The target was the large ribosomal subunit protein uL23 from Gammaproteobacteria, or a domain of it.

Target sequence: MNNQYVFKVALNATKAEIKKSVEQLFKVKVDNVRTLRVKGKVKRNKHGLSAKTTWKKAYVRLQQGQDIDFASID

Starting binder sequence: SEEELIAEFLERIIEIIERSIDKGPEEMMEALDELLRENDDLAVDKRFKGLLVVPDPDKEDPELARRRFRAVARRIIRVLREELEELESQ

Here is the predicted structure of the unmutated complex.
Amino acid sequence: MNNQYVFKVALNATKAEIKKSVEQLFKVKVDNVRTLRVKGKVKRNKHGLSAKTTWKKAYVRLQQGQDIDFASID
Amino acid sequence: SEEELIAEFLERIIEIIERSIDKGPEEMMEALDELLRENDDLAVDKRFKGLLVVPDPDKEDPELARRRFRAVARRIIRVLREELEELESQ
């Protein structure tokens, strides 16, 4: 079992903040966090073209034997 | 007061999340990014940046992804409302 989850997170969130939040929200222990900024989509808006993304990906690996039960966090 | 500003900020975050539950995580992150940029100097902004952790729906069952998103969004709302209650009780 991979025990890796992918999340969207704020661009300015640090790995430590992400780890703390995942552990707090899901009651799990996090082994590792990696982040990846994704190239933004080009969009037209009232100010012209924009290529900025508003989020980045976080790859979160849980400690062995941990799992997120999304049905029970509600 | 600073407590009133923090409370107002938390209420705006909750409102955005509540509006986004049926629209999806990308729309939610866009709205929150705008709010967070406008209020970069607020102490609460620093406090809650990492809390915005949303499952990525792209490569899974779309219906399961929507359920997971809604569950996480509701959990975040609950955590934020508990913070508000603590601020108001002080």

All structures and binding outcomes described here were computational predictions, and none was measured in an experiment.

The first step made the binder swaps L52F and A71Y, after which the predicted interface was less stable than that of the starting design. In helix 4, Y71 kept the alanine's contact with target I73 and reached target F26, while loop residue 52 remained marginal. Binder M29, P55 and V72 lost their packing against target K8, F7 and F70, respectively, suggesting that the added bulk disturbed the fit elsewhere. The starting design remained the parent sequence.

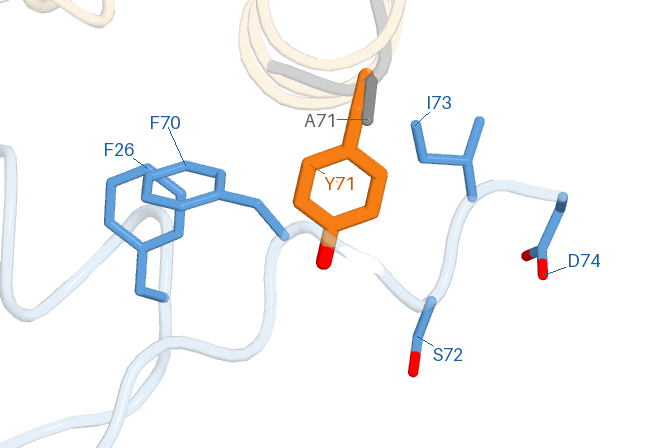
A71Y near target F26, F70 and I73, with the old side chain in gray, the new one in orange and target residues in blue. Throughout, dashed lines are the polar contacts of just the one model drawn; the text goes by what most predictions agree on, which may be fewer bonds.

Step 2 combined R37K and D56Q, and predicted binding was essentially unaffected. In helix 2, R37 had sat near the like charge of target K52, whereas K37 made no lasting contact. Loop residue Q56 kept the backbone hydrogen bond with target V6 but exchanged salt bridges to target K8 and K57 for packing against target F7, K8 and W55. Gains and losses may have balanced, and neither swap was kept.

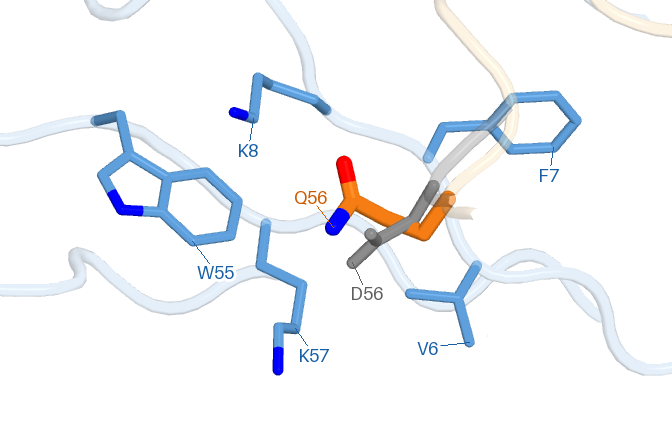
D56Q beside target V6, F7, K8, W55 and K57.

The V54D and V72I variant of step 3 showed poorer predicted binding and was discarded. In the parent sequence, loop residue V54 paired its backbone with target K8, and V72 in helix 4 lay against target F26 and F70. The variant could not be placed reliably, so the contacts did not reveal whether the new charge or the extra bulk was responsible.

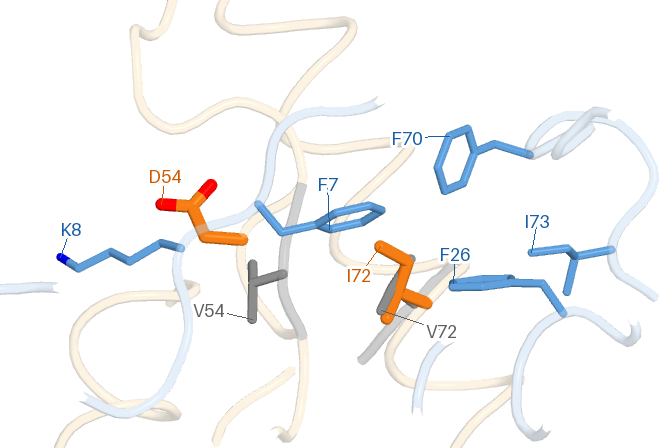
V72I and V54D with target F7, K8, F26, F70 and I73.

After R75Q and V79T in step 4, the modelled interface was about as stable as before. Both positions lay in helix 4. Q75 retained the arginine's packing on target L25 and the hydrogen bond to its backbone, but no longer reached target I73. T79 settled more closely against target Q24 and L25 than valine had, perhaps compensating. The parent sequence was unchanged.

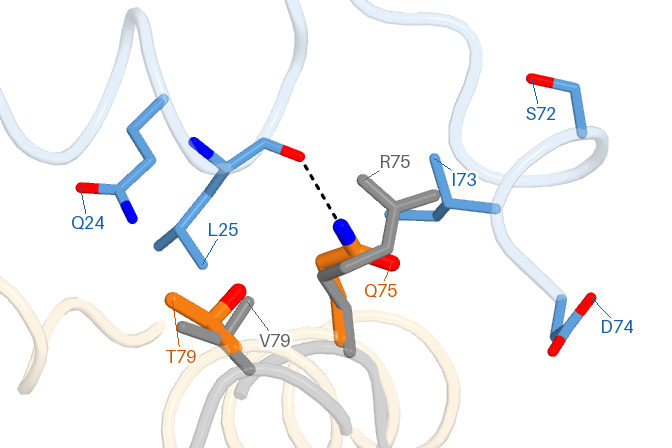
R75Q and V79T near target Q24, L25 and I73.

Step 5 introduced G50E and R75E, and predicted binding suffered. The backbone of G50, in helix 3, had hydrogen-bonded to target S21, and R75 had bonded to the backbone of target L25 and I73. A glutamate side chain cannot donate such bonds and might also crowd the glycine site, but no dependable model of the complex emerged to test either idea. Both swaps were dropped.

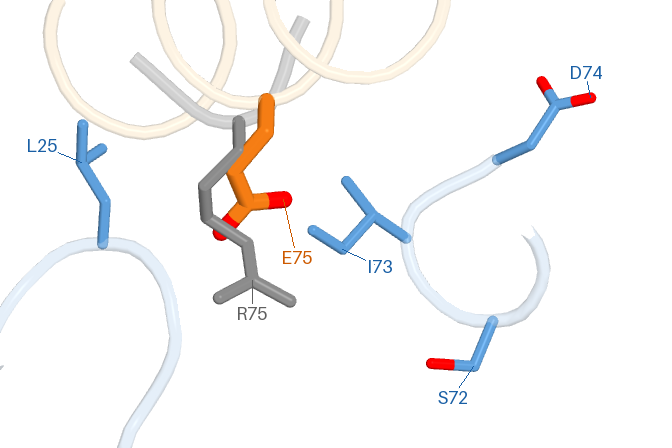
R75E with target L25, S72, I73 and D74.

The K49R and V54L variant of step 6 showed better predicted binding. In helix 3, K49 had simply rested against target N12. R49 also hydrogen-bonded to that residue's backbone, contacted target A13 and formed a salt bridge with target E17, while L54 preserved the backbone pairing with target K8. Arginine's broad guanidinium group, able to serve several partners at once, offered a plausible explanation, although the swaps were not separated. Both entered the parent sequence.

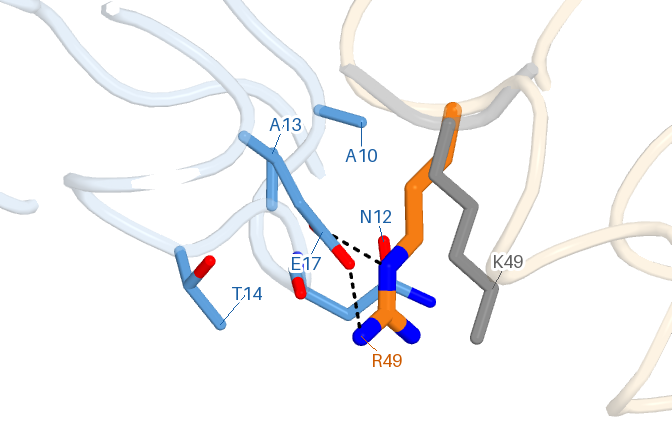
K49R beside target N12, A13 and E17.

With D33E and R37E in step 7, the interface was predicted to be less stable. Along helix 2, E33 extended the aspartate's hydrogen bonding and packing from target T54 to target W55 as well. E37 lay against target K52 and T54, which the arginine had only grazed. These added contacts did not explain the decline, and the pair was rejected.

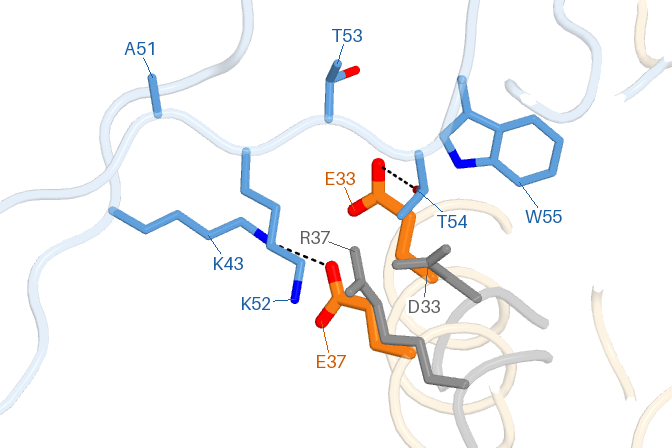
D33E and R37E near target K52, T53, T54 and W55.

In step 8, with M29F and L52Y, predicted binding suffered severely. F29 in helix 2 still lay against target K8 and W55 but lacked the backbone hydrogen bond that M29 had made to the latter. Binder residue 52 shifted from target W55 to target A10, and binder R49 lost its hydrogen bond to target N12. Rigid rings may have fitted here less readily than the aliphatic side chains they replaced. Neither was retained.

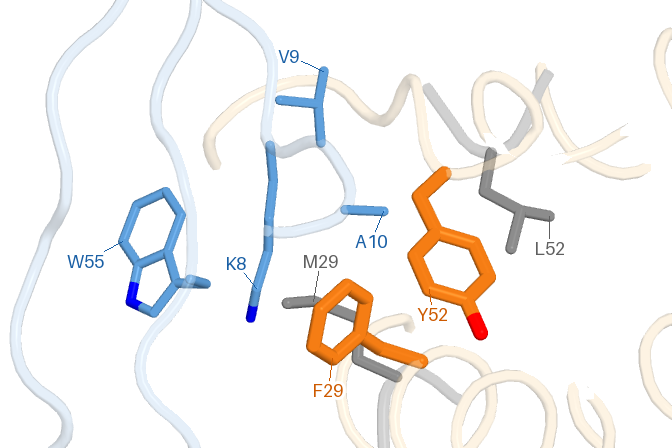
L52Y and M29F with target K8, V9, A10 and W55.

The R75I and V79S variant of step 9 showed poorer computed binding and was set aside. I75 made nonpolar contact with target L25, F26 and I73 and removed a positive charge near target K27, but gave up the hydrogen bond to the backbone of target L25. The small S79 largely withdrew from that leucine, and the backbone of binder L51 lost its bond to target S21. The new packing apparently did not repay these losses.

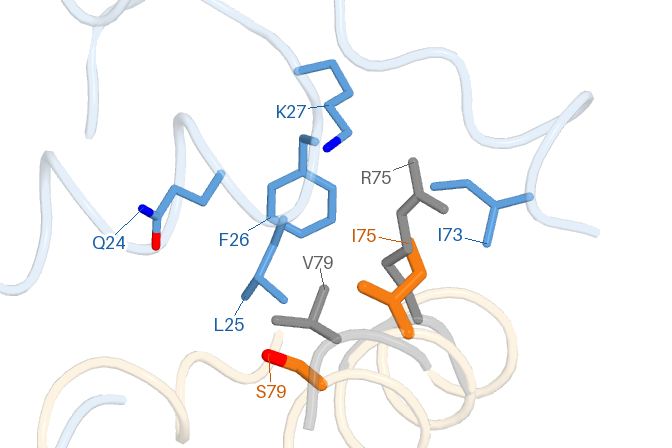
R75I and V79S near target L25, F26, K27 and I73.

After R68M and E83Y in step 10, both in helix 4, the modelled interface was less stable. M68 lay against target F70 as arginine had, and Y83 lost the glutamate's faint contact with target Q24. Binder R49 again lost its hydrogen bond to target N12, but the contacts at the swapped sites explained little. The parent sequence stood.

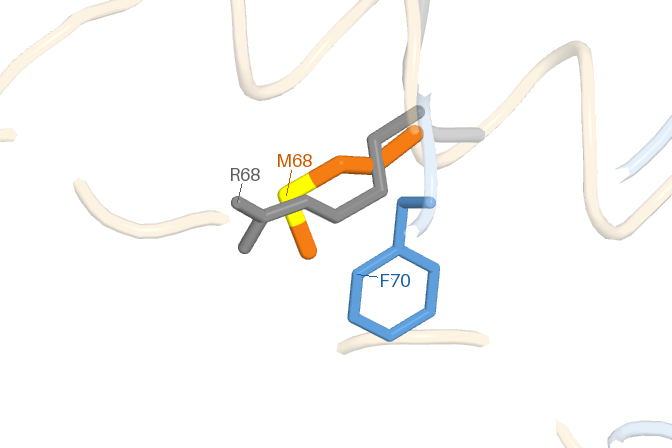
R68M beside target F70.

Step 11 paired R37D with R75F, and predicted binding deteriorated sharply. R37 had only skimmed target K52, T53 and T54, whereas R75 had donated a hydrogen bond to the backbone of target L25, which a phenylalanine side chain cannot do. That loss may have contributed, although the variant's position on the target was too uncertain to assign a cause. The swaps were discarded.

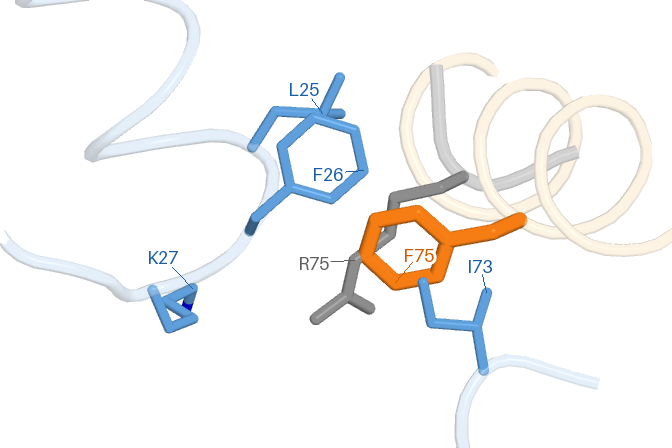
R75F with target L25, F26, K27 and I73.

The D33E and L52F variant of step 12 showed better predicted binding and became the parent sequence. Whereas D33 had engaged target T54, the longer E33 lay against target A10 and L11 and hydrogen-bonded to the latter's backbone. F52 gave up the leucine's contact with target W55 and only brushed target K8, V9 and A10. Binder M29 moved from target W55 to V9, and binder V53 gained target V22 and F26, although binder D56 and A71 lost contacts. Each swap had appeared earlier in an unfavorable pair, so the benefit probably depended on context, perhaps through a joint repacking around target V9.

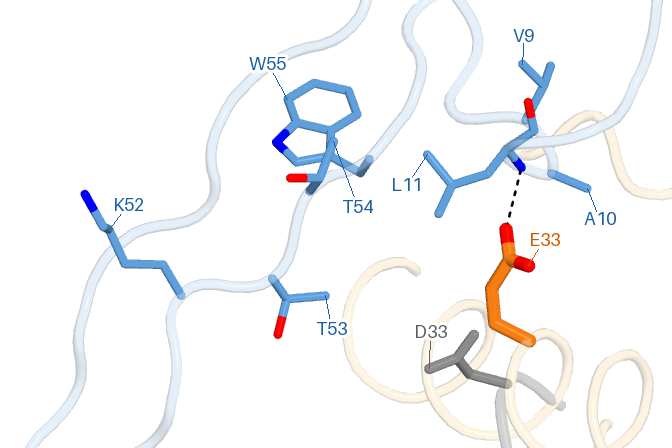
D33E amid target A10, L11, T54 and W55.

Following K46E and R78Q in step 13, the interface was predicted to be much less stable. E46 in helix 3 formed a new salt bridge with target K20. In helix 4, however, Q78 lost the arginine's hydrogen bond to the backbone of target I73 and its contact with target D74. Binder E33 and R49 also lost packing along the target loop from L11 to A13. These losses seemingly outweighed the gains, and neither swap was kept.

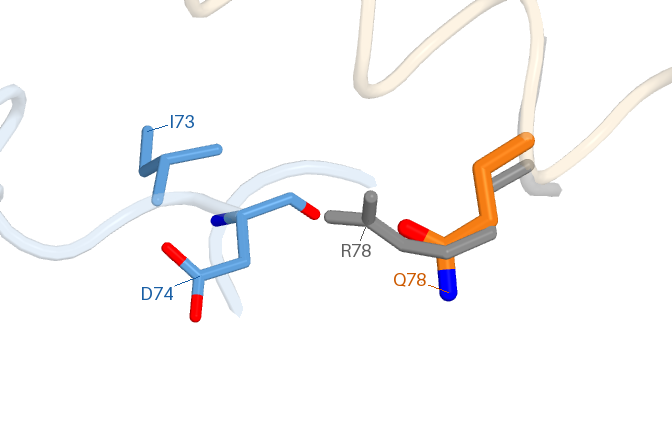
R78Q near target I73 and D74.

With E26D and R68I in step 14, computed binding suffered greatly. D26 in helix 2 turned a glancing contact with target K8 into a salt bridge, and I68 still met target F70. Elsewhere, binder V53 lost target F26, and binder R78 lost its hydrogen bond to target I73. The branched isoleucine may have altered how helix 4 sat, although this step did not isolate it. The pair was not carried forward.

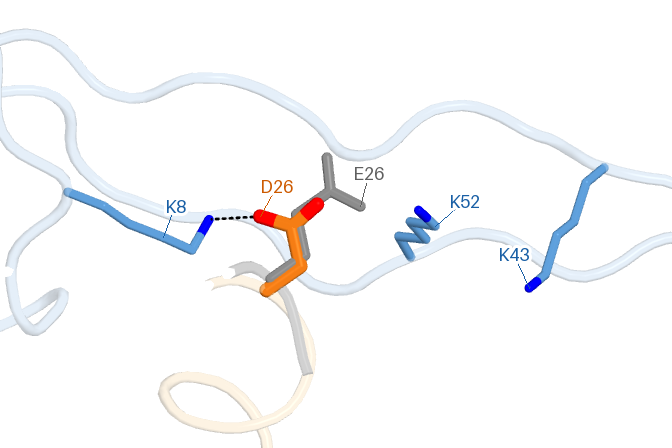
E26D with target K8, K43 and K52.

The E30H and F52L variant of step 15 showed poorer predicted binding and was rejected. Residue 30 in helix 2 had little contact in either form. The restored L52 returned to target W55, while binder M29 lost target V9 and binder E33 lost both target A10 and the hydrogen bond to target L11. This partial reversal of step 12 suggested that F52 acted indirectly by positioning other binder residues, though an effect of H30 could not be excluded.

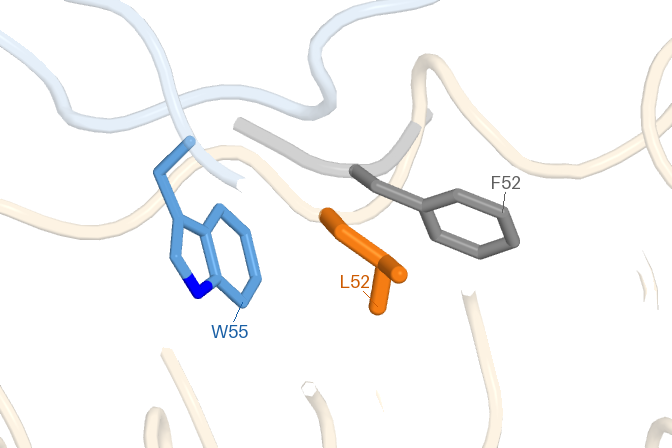
F52L beside target W55.

After the loop swaps A43P and D56E in step 16, the modelled interface was more stable. E56 gave up the aspartate's backbone hydrogen bond with target V6, but its longer side chain lay against target K8 and W55 and formed a salt bridge with the lysine. Binder L51 also gained packing against target S21. Residue 43 made no persistent contact before or after, yet proline could have stiffened its loop, so credit could not be divided. Both swaps joined the parent sequence.

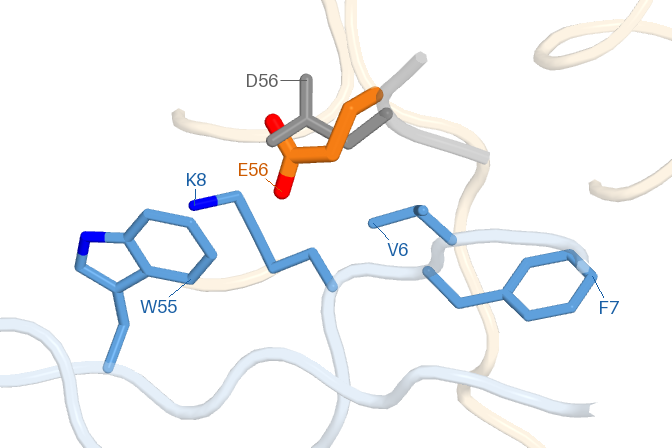
D56E near target V6, F7, K8 and W55.

Step 17 combined E26D and R68K, and predicted binding was largely unaffected. Binder residue 26 switched its salt bridge from target K52 to K8, K68 maintained contact with target F70, and binder R78 lost its hydrogen bond to the backbone of target D74. Comparison with step 14 hinted that position 68 tolerated a flexible cation better than isoleucine, although the parent sequences differed. The swaps were not adopted.

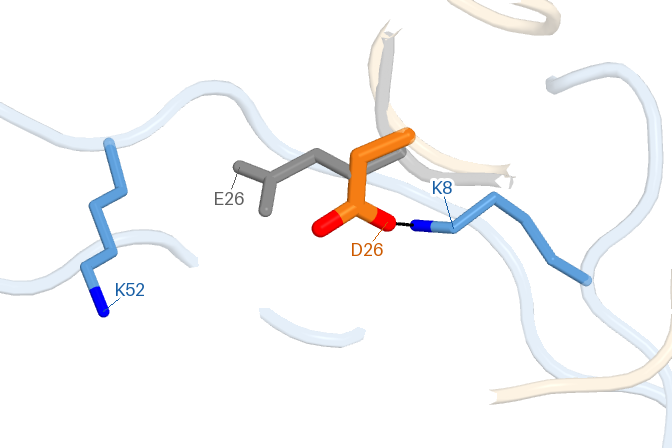
E26D with target K8 and K52.

The P25A and P55R variant of step 18 showed far poorer predicted binding and was discarded. P25 in helix 2 had made only slight contact with target K8, while loop residue P55 had rested on target F7. Losing proline's rigidity, or placing a charge against that aromatic ring, might have been disruptive, but no reliable bound arrangement was obtained to confirm either.

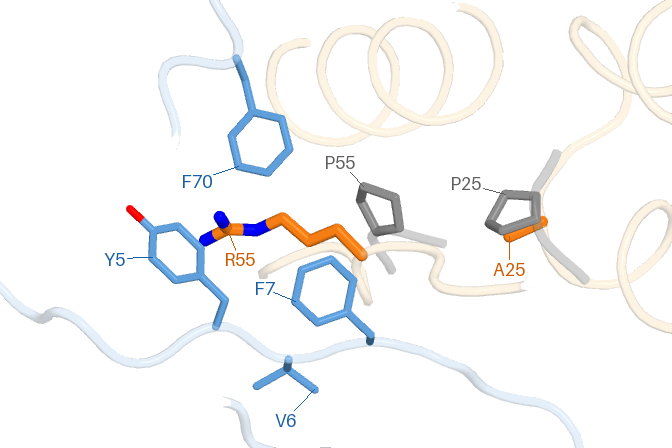
P55R and P25A with target Y5, V6, F7 and F70.

The best design overall came from step 16. It carried D33E, A43P, K49R, L52F, V54L and D56E, had a confidently modelled interface, and was predicted to bind far better than the starting design.

Final binder sequence: SEEELIAEFLERIIEIIERSIDKGPEEMMEALEELLRENDDLPVDKRFRGLFVLPEPDKEDPELARRRFRAVARRIIRVLREELEELESQ

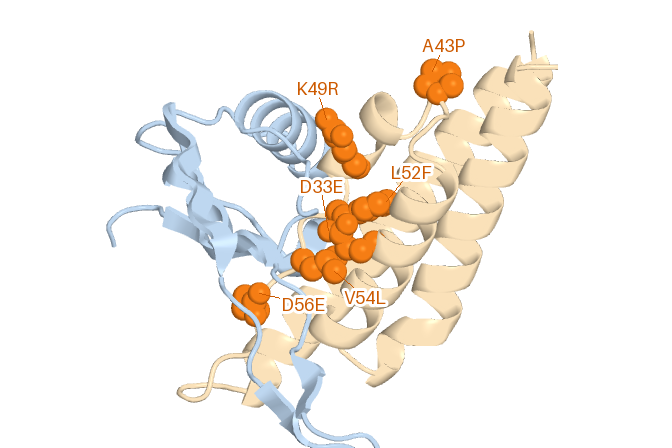
The final complex, with the target in pale blue, the binder in pale orange and side chains that differ from the start as orange spheres.

The predictions favored a binder that covered the target's nonpolar surface, formed by F7, V9, V22, L25, F26, F70 and I73, with aliphatic side chains. Binder M29, L51, V53, P55, A71, V72, I76 and V79 supplied these, while backbone hydrogen bonds tied binder G50 and L51 to target S21 and binder L54 to target K8. Around this core, the preferred side chains were long and charged: R49 toward target N12 and E17, E56 toward target K8, and E33, accompanied by F52, toward the backbone of target L11. Binder helix 4 fared best with arginine or lysine at 68, a hydrogen-bond donor at 75 and arginine at 78.

Because swaps were made in pairs, the features to avoid were inferred rather than isolated. On the binder, the predictions disfavored variants with aromatic rings at 29 or 71, tyrosine at 52, acids at 37, 46, 50, 54 or 75, nonpolar replacements at 68 or 75, or arginine in place of P55. An added salt bridge or closer packing at a single site did not by itself ensure better predicted binding.